# Side-chain replacements in a minibinder against an Aeromonas DarT protein

A surface that mixes tyrosine rings, leucines and prolines with charged side chains and exposed loop backbone poses a double problem: a binder must cover the nonpolar parts while finding partners for the polar groups among them. The site considered here, on a DarT ssDNA thymidine ADP-ribosyltransferase family protein from Aeromonas, is such a surface. All structures were predicted, and all effects on binding were computed from them rather than measured.

Target sequence: MLQTIVARRDITNIYHFTKISNLQSILKNGILPRNFLEYNEINFSFNDQVRADNRVDCSSFSISHPNYKMFYPCRLNDPSSDWAVLSFNPSIIWEKNALFYPTNAASNTERFRPENEHQGVVALEAMFAEREGLPTRIIRELKNNEPSDVQAEVMIEGSIEPKYITNVFIDELTKIKNLDNIRIIAQQNPNFRFYHFGPLFYPRHDYKHLR

Starting binder, 69 residues: KKKLSAKAIAKRMKALHMAHMDLMASKEPGTIEKNLQKVQDLLADLSTYELSKKNELRLEYIQDFADRQ

Backbone model:
Amino acid sequence: MLQTIVARRDITNIYHFTKISNLQSILKNGILPRNFLEYNEINFSFNDQVRADNRVDCSSFSISHPNYKMFYPCRLNDPSSDWAVLSFNPSIIWEKNALFYPTNAASNTERFRPENEHQGVVALEAMFAEREGLPTRIIRELKNNEPSDVQAEVMIEGSIEPKYITNVFIDELTKIKNLDNIRIIAQQNPNFRFYHFGPLFYPRHDYKHLR
Amino acid sequence: KKKLSAKAIAKRMKALHMAHMDLMASKEPGTIEKNLQKVQDLLADLSTYELSKKNELRLEYIQDFADRQ
Repeated sequence: MLQTIVARRDITNIYHFTKISNLQSILKNGILPRNFLEYNEINFSFNDQVRADNRVDCSSFSISHPNYKMFYPCRLNDPSSDWAVLSFNPSIIWEKNALFYPTNAASNTERFRPENEHQGVVALEAMFAEREGLPTRIIRELKNNEPSDVQAEVMIEGSIEPKYITNVFIDELTKIKNLDNIRIIAQQNPNFRFYHFGPLFYPRHDYKHLR
Repeated sequence: KKKLSAKAIAKRMKALHMAHMDLMASKEPGTIEKNLQKVQDLLADLSTYELSKKNELRLEYIQDFADRQ
């Protein structure tokens, strides 16, 4: 069962990065699928302009560390925006319709595979298997809860309710205007914890092995 | 300001982005100092060229990071 794997691997954090401009909507409404937001004309700024895998009904998450190979270009392509990293209760893995990708779901190797190959225990475990072209997990000192490819994704179909959100993280480069907005949002949402924590905005610790 | 082809600018911007990520990944004081200097040198070089507005904003972003180190 998925829950048993999550417990055995000590998976405690699932991450999603987003623009701060989306934060109030997410804390009020949860993570909503792109097609739902577009159909209901809800103002929202998506991380990708076009998804190569055509999964407009899904939201993307990372286990144990954000996908910095996607997150860094996102920040550089919109330097006027500031970003937050949201952490989620790992129960979304078994309580939601989760799809598990051993690398980026939009990659050429993954985007044409049948959906059922990304469901269930085998697909979840494949995120942690040794991968051709990468140094071994032992050489990289990866923890049991760290996927072999930092770009590995959990795609969740449908909405994710606010109760699954545990923490909101921002970094030290957040502009004063957005810090003021975050203070107001925190006042309005006392059930959520807000932290300054730069390492989630940085490469994963095995970065030097993957240059 | 000097002019370079878009391809030559893109090559230099790629080097800057890689140096910036190396700096973020640095843990030891000596490595931090070395990578910070590399980022600052690339920023200084790129500032001598005509850049798109997008690339100017990227330099400002990376310069602000470097200044806070």

The starting design, which served as the first lead, met the target with helices 1 and 3. Each trial was made on the current lead and compared with it.

## 1. I62W

Binder Ile62, in helix 3, rested against target Leu76. If it became tryptophan, the binder was predicted to bind far worse. The variant could not be placed reliably on the target. The large indole probably did not fit the space that isoleucine had occupied.

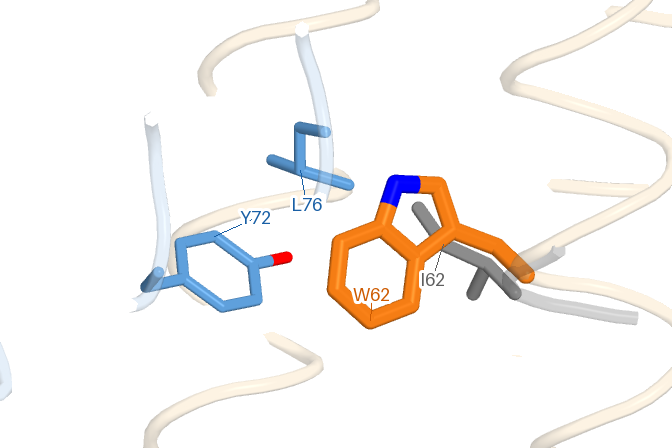
I62W laid onto the earlier design's pose, with the old side chain in gray, the new one in orange, and target Tyr72 and Leu76 in blue. Here and below, any dashes link polar atoms that lie close in one sampled model; the description keeps to bonds found in a majority of the models.

## 2. D22Q

Binder Asp22, in helix 1, formed a hydrogen bond with target Tyr207 and a salt bridge with target Arg211. Under D22Q, the modelled interface became far weaker, and no dependable binding arrangement emerged. Glutamine can form hydrogen bonds but is longer and uncharged, which suggested that a short carboxylate was needed to serve both partners.

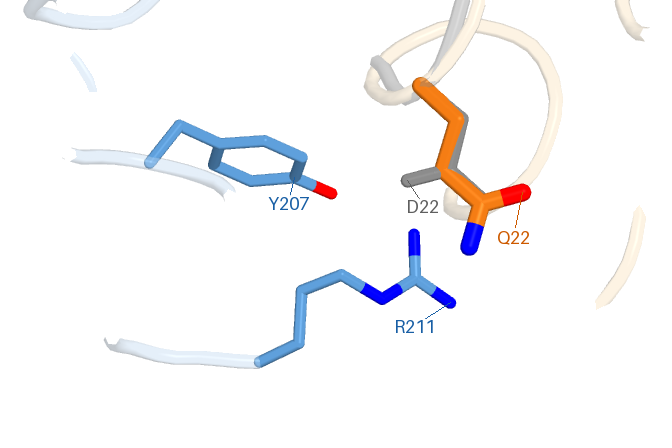
D22Q laid onto the earlier design's pose, with target Tyr207 and Arg211.

## 3. M18D

Binder Met18, in helix 1, only grazed target Tyr207 and Arg211. The predicted consequence of M18D for complex formation was a large gain. Asp18 lay against target Arg211 and made a backbone hydrogen bond with it. An acidic residue plausibly suited this positively charged neighbour better than methionine did, although no salt bridge appeared. The variant became the current lead.

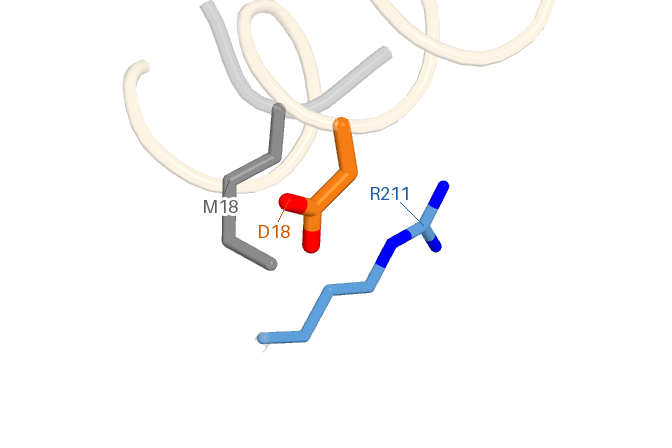
M18D beside target Arg211.

## 4. D22P

Proline replaced binder Asp22, the partner of target Tyr207 and Arg211. Our model estimated that this greatly diminished binding, and it gave no trustworthy placement. Proline lacks both the carboxylate and the backbone amide hydrogen, so it probably removed the polar contacts and may also have distorted helix 1.

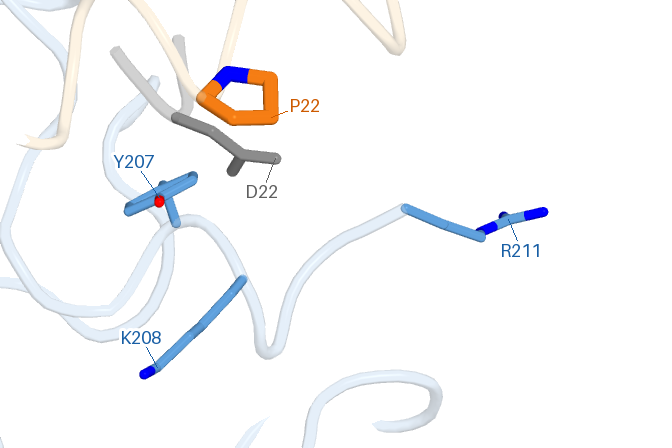
D22P with target Tyr207, Lys208 and Arg211.

## 5. D18Q and R68S

Binder Asp18 contacted target Arg211, while binder Arg68, in helix 3, touched target Leu173 and hydrogen-bonded to its backbone. If D18Q and R68S were made together, the binder was expected to bind far worse. Its position on the target became uncertain. Losing the charge at position 18 or the reach at position 68 could each have contributed, and the trial did not separate them.

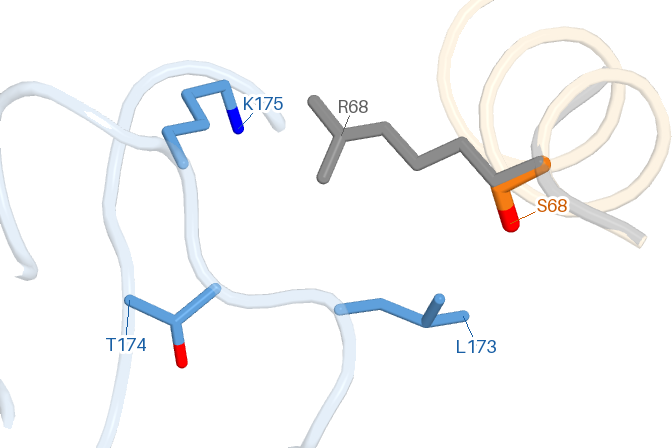
R68S laid onto the earlier design's pose, with target Leu173, Thr174 and Lys175.

## 6. R58Y

Binder Arg58, in helix 3, lay against target Leu76 and hydrogen-bonded to target Asn77. Under R58Y, the predicted interface became far weaker, with no well-defined complex. A rigid ring presumably could not reproduce arginine's combination of a flexible nonpolar stem and a polar tip.

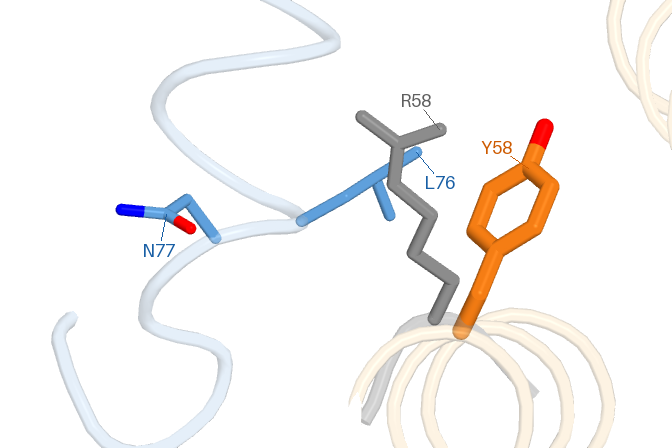
R58Y with target Leu76 and Asn77.

## 7. L42K and Y61R

Binder Leu42, in helix 2, had no persistent target contact, whereas binder Tyr61, in helix 3, covered target Arg75, Leu76 and Pro79. The computed consequence of L42K with Y61R was a gain in binding.

Lys42 likewise found no lasting partner. Arg61 still touched target Pro79, hydrogen-bonded to the backbone of Pro79 and Ser81, and formed a salt bridge with Asp82, despite the like charge of target Lys177 nearby. Binder Lys54 also engaged target Asn77 and Pro79. In exchange, binder Asp18 and Ile62 lost their packing against target Arg211 and Leu76, respectively, and binder Arg58 lost its hydrogen bond to target Asn77.

Polar pairing with the target loop offered a plausible explanation, but neither replacement was tested alone. Both were carried forward.

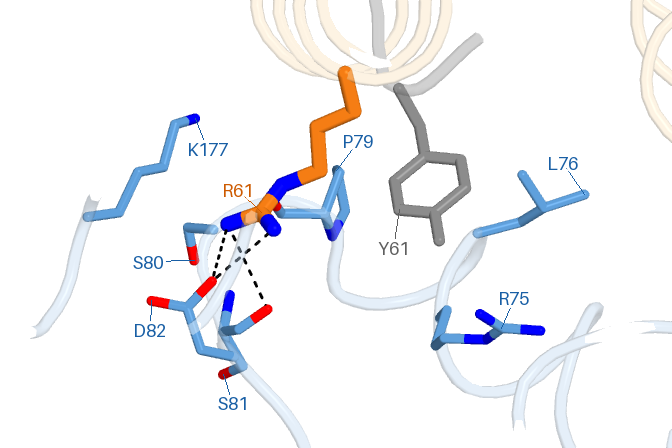
Y61R with target Arg75, Leu76, Pro79, Ser80, Ser81, Asp82 and Lys177.

## 8. E33Q

Binder Glu33, in helix 2, made no sustained contact with the target. Our model estimated that E33Q left binding about the same. Gln33 was equally uninvolved, which probably explained the tolerance. Some contacts elsewhere disappeared without evident cost, including a salt bridge from binder Asp64 to target Lys177. The replacement was not retained.

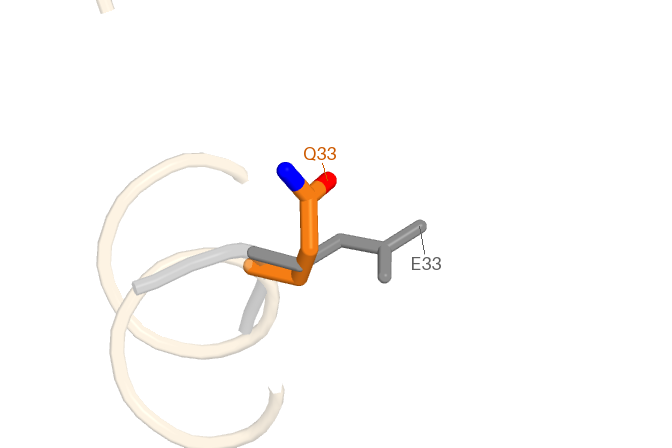
E33Q, with no target residue close enough to be drawn.

## 9. R68A

In the current lead, binder Arg68 leaned on target Glu172 and Ile176. If it was shortened to alanine, the binder was predicted to bind worse. Ala68 had no lasting target contact, and other contacts shifted: binder His17 left target Leu76 and binder Lys54 lost part of its hold on target Asn77 and Pro79, while binder Asp18, Arg58 and Arg61 gained contacts. A methyl group was probably too short to support this end of helix 3. Arg68 stayed.

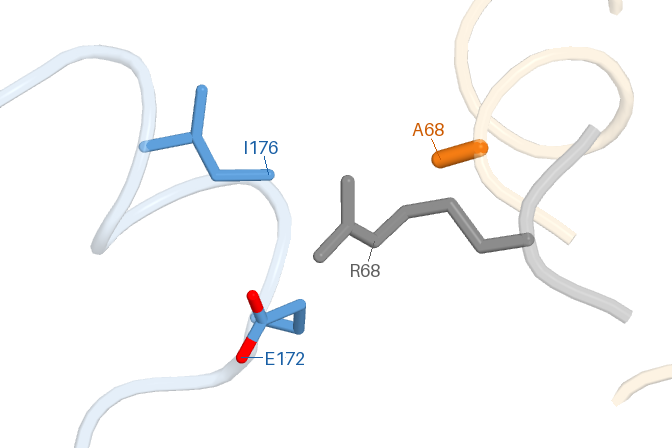
R68A with target Glu172 and Ile176.

## 10. H17F

Binder His17, in helix 1, sat against target Tyr72 and Leu76 and hydrogen-bonded to that tyrosine. Under H17F, the modelled interface became stronger. Phe17 kept both packing partners without the hydrogen bond, suggesting that a nonpolar ring suited this patch better than a polar one. Binder Lys54 and Arg61 also gained hydrogen bonds, to target Asn77 and the Leu173 backbone respectively, although helix 3 gave up some packing. H17F joined the current lead.

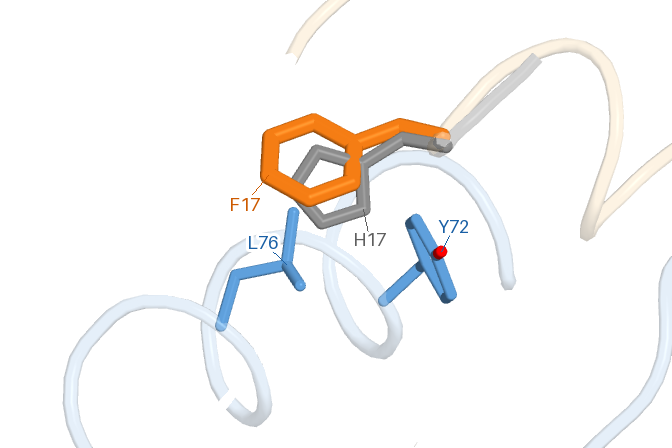
H17F with target Tyr72 and Leu76.

## 11. H20A

Binder His20, one helical turn further on, both touched and hydrogen-bonded to target Tyr72. The predicted consequence of H20A was a large loss of binding. Ala20 made no consistent target contact, and the binder settled in a different pose. The histidine therefore seemed to help fix helix 1 against the tyrosine.

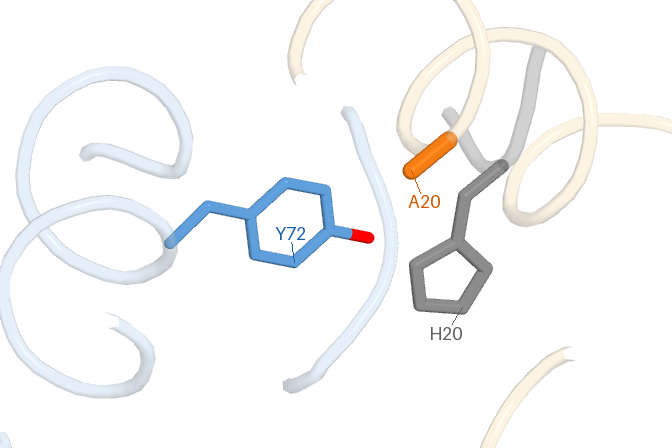
H20A beside target Tyr72.

## 12. R61K

Binder Arg61 hydrogen-bonded to the backbone of target Pro79, Ser81 and Leu173 and paired with target Asp82, close to the like charge of target Lys175. Our model estimated that R61K did not appreciably change binding. Lys61 preserved all of these except the bond to Leu173, so either long, positively charged side chain appeared adequate. The current lead kept arginine.

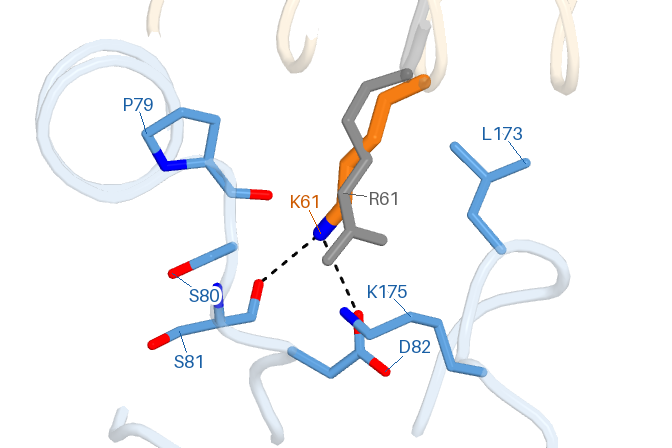
R61K with target Pro79, Ser80, Ser81, Asp82, Leu173 and Lys175.

## 13. R68Q

Binder Arg68 now rested on target Glu172 and Leu173. If it became glutamine, the binder was expected to bind about equally well. Gln68 retained the Leu173 contact, while the hydrogen bonds gained in trial 10 were lost. Taken with the alanine result, this suggested that reach mattered more than charge at position 68. The current lead was unchanged.

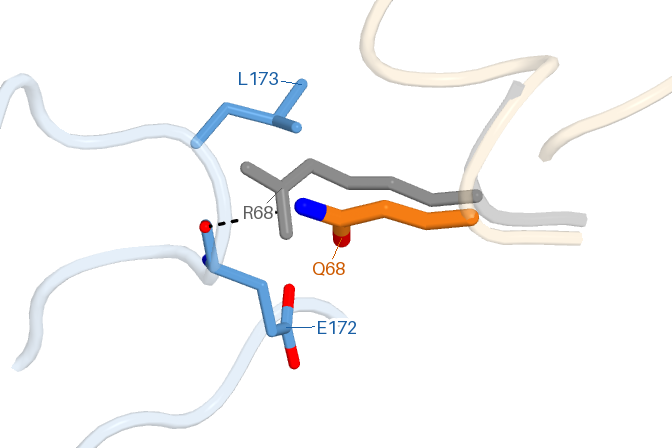
R68Q with target Glu172 and Leu173.

## 14. M24E and R61S

Binder Met24, in helix 1, nestled among target Tyr72, Tyr202 and Pro203, while binder Arg61 held the target loop around Asp82. Under M24E and R61S, the computed interface became far weaker. Glu24 formed a salt bridge with target Arg75 and still touched Tyr202 and Pro203, but lost Tyr72. Ser61 merely brushed target Pro79, and binder Lys54 and Arg68 each lost some packing. A charge in a largely nonpolar niche, the loss of the loop contacts, or both could have been responsible.

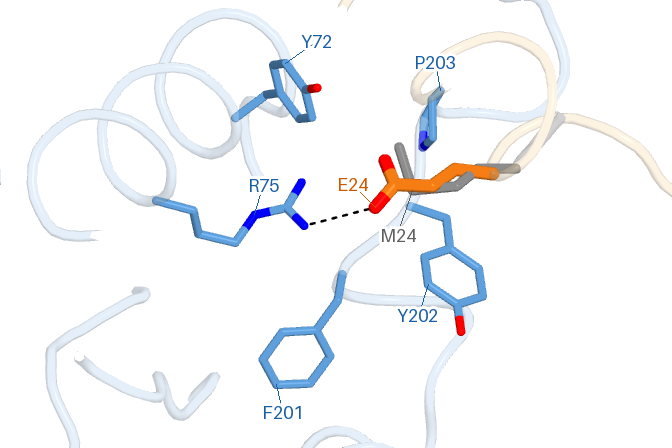
M24E with target Tyr72, Arg75, Phe201, Tyr202 and Pro203.

## 15. D22F and M24I

Binder Asp22 made polar and packing contacts with target Tyr207 and Arg211, and binder Met24 touched target Tyr72, Tyr202 and Pro203. The predicted consequence of D22F with M24I was a large loss of binding. Phe22 only leaned on target Arg211, without a salt bridge or hydrogen bond. Ile24 kept target Tyr202 and Pro203, but neither it nor binder Phe17 packed against Tyr72. Earlier results at position 22 made the missing carboxylate a likely contributor, leaving the effect of the branched isoleucine unresolved.

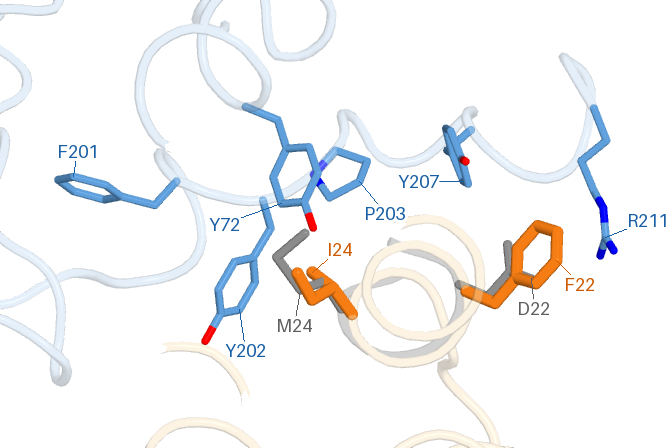
M24I and D22F with target Tyr72, Phe201, Tyr202, Pro203, Tyr207 and Arg211.

## 16. F17W and D22I

Binder Phe17 covered target Tyr72 and Leu76, and binder Asp22 linked target Tyr207 and Arg211. Our model estimated that F17W with D22I greatly diminished binding, and the complex could not be modelled with confidence. Removing the aspartate may have been enough, so the trial did not establish whether position 17 could accept a larger ring.

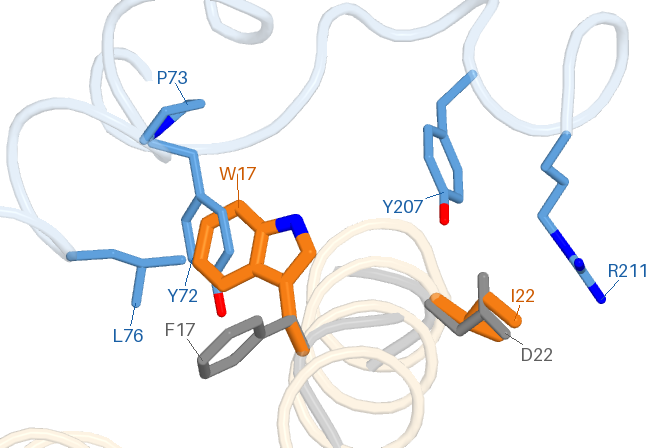
F17W and D22I laid onto the earlier design's pose, with target Tyr72, Pro73, Leu76, Tyr207 and Arg211.

## 17. H20S and N35D

Binder His20 packed against and hydrogen-bonded to target Tyr72, whereas binder Asn35, in helix 2, had no regular target partner. If H20S and N35D were made, the binder was predicted to bind far worse. Ser20 kept the hydrogen bond but not the packing, and Asp35 remained unengaged. Binder Phe17 also lost target Tyr72, and binder Arg61 and Arg68 lost contacts with target Leu173 and Glu172, respectively. Together with H20A, this suggested that the histidine ring mattered beyond its hydrogen bond, though an effect of N35D could not be excluded.

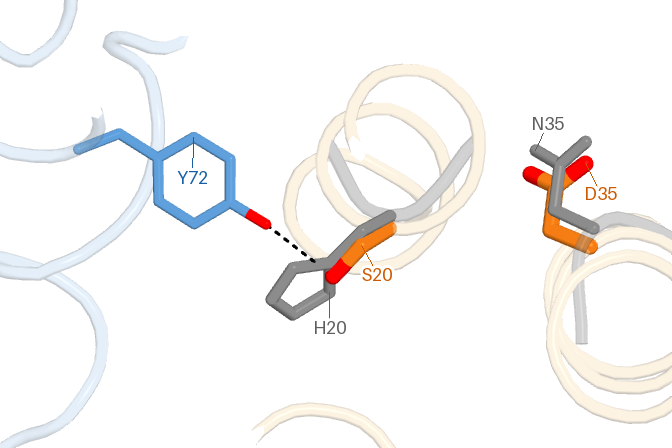
H20S and N35D, with target Tyr72.

## The resulting design and what the site favored

The best design overall came from trial 10. It carried H17F, M18D, L42K and Y61R and was predicted to bind far better than the start, with a confidently modelled interface.

Final sequence: KKKLSAKAIAKRMKALFDAHMDLMASKEPGTIEKNLQKVQDKLADLSTYELSKKNELRLERIQDFADRQ

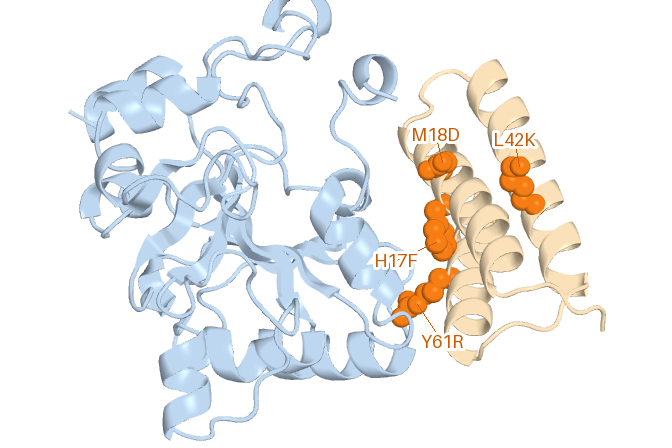
The whole final complex, with the target in pale blue, the binder in pale orange and the side chains that differ from the start as orange spheres.

On binder helix 1, the predictions favored enclosing target Tyr72 with a nonpolar ring at position 17, histidine at 20 and a flexible nonpolar side chain at 24, although Met24 was never replaced alone. They favored aspartate at 22, facing target Tyr207 and Arg211, and also at 18, although that residue's direct contact did not persist in the final complex.

On helix 3, they favored arginine at 58 beside target Leu76, the compact isoleucine at 62, arginine or lysine at 61 for target Asp82 and the adjacent backbone, and a side chain at 68 long enough to reach target Leu173. Binder Met21, Ala25, Lys54, Leu57, Asp64 and Phe65 completed the interface but were not varied.

The predictions argued against removing the carboxylate at 22, shrinking position 20, truncating 68 to alanine, or placing bulky aromatic rings at 58 or 62. They also disfavored an acid at 24 combined with a short side chain at 61.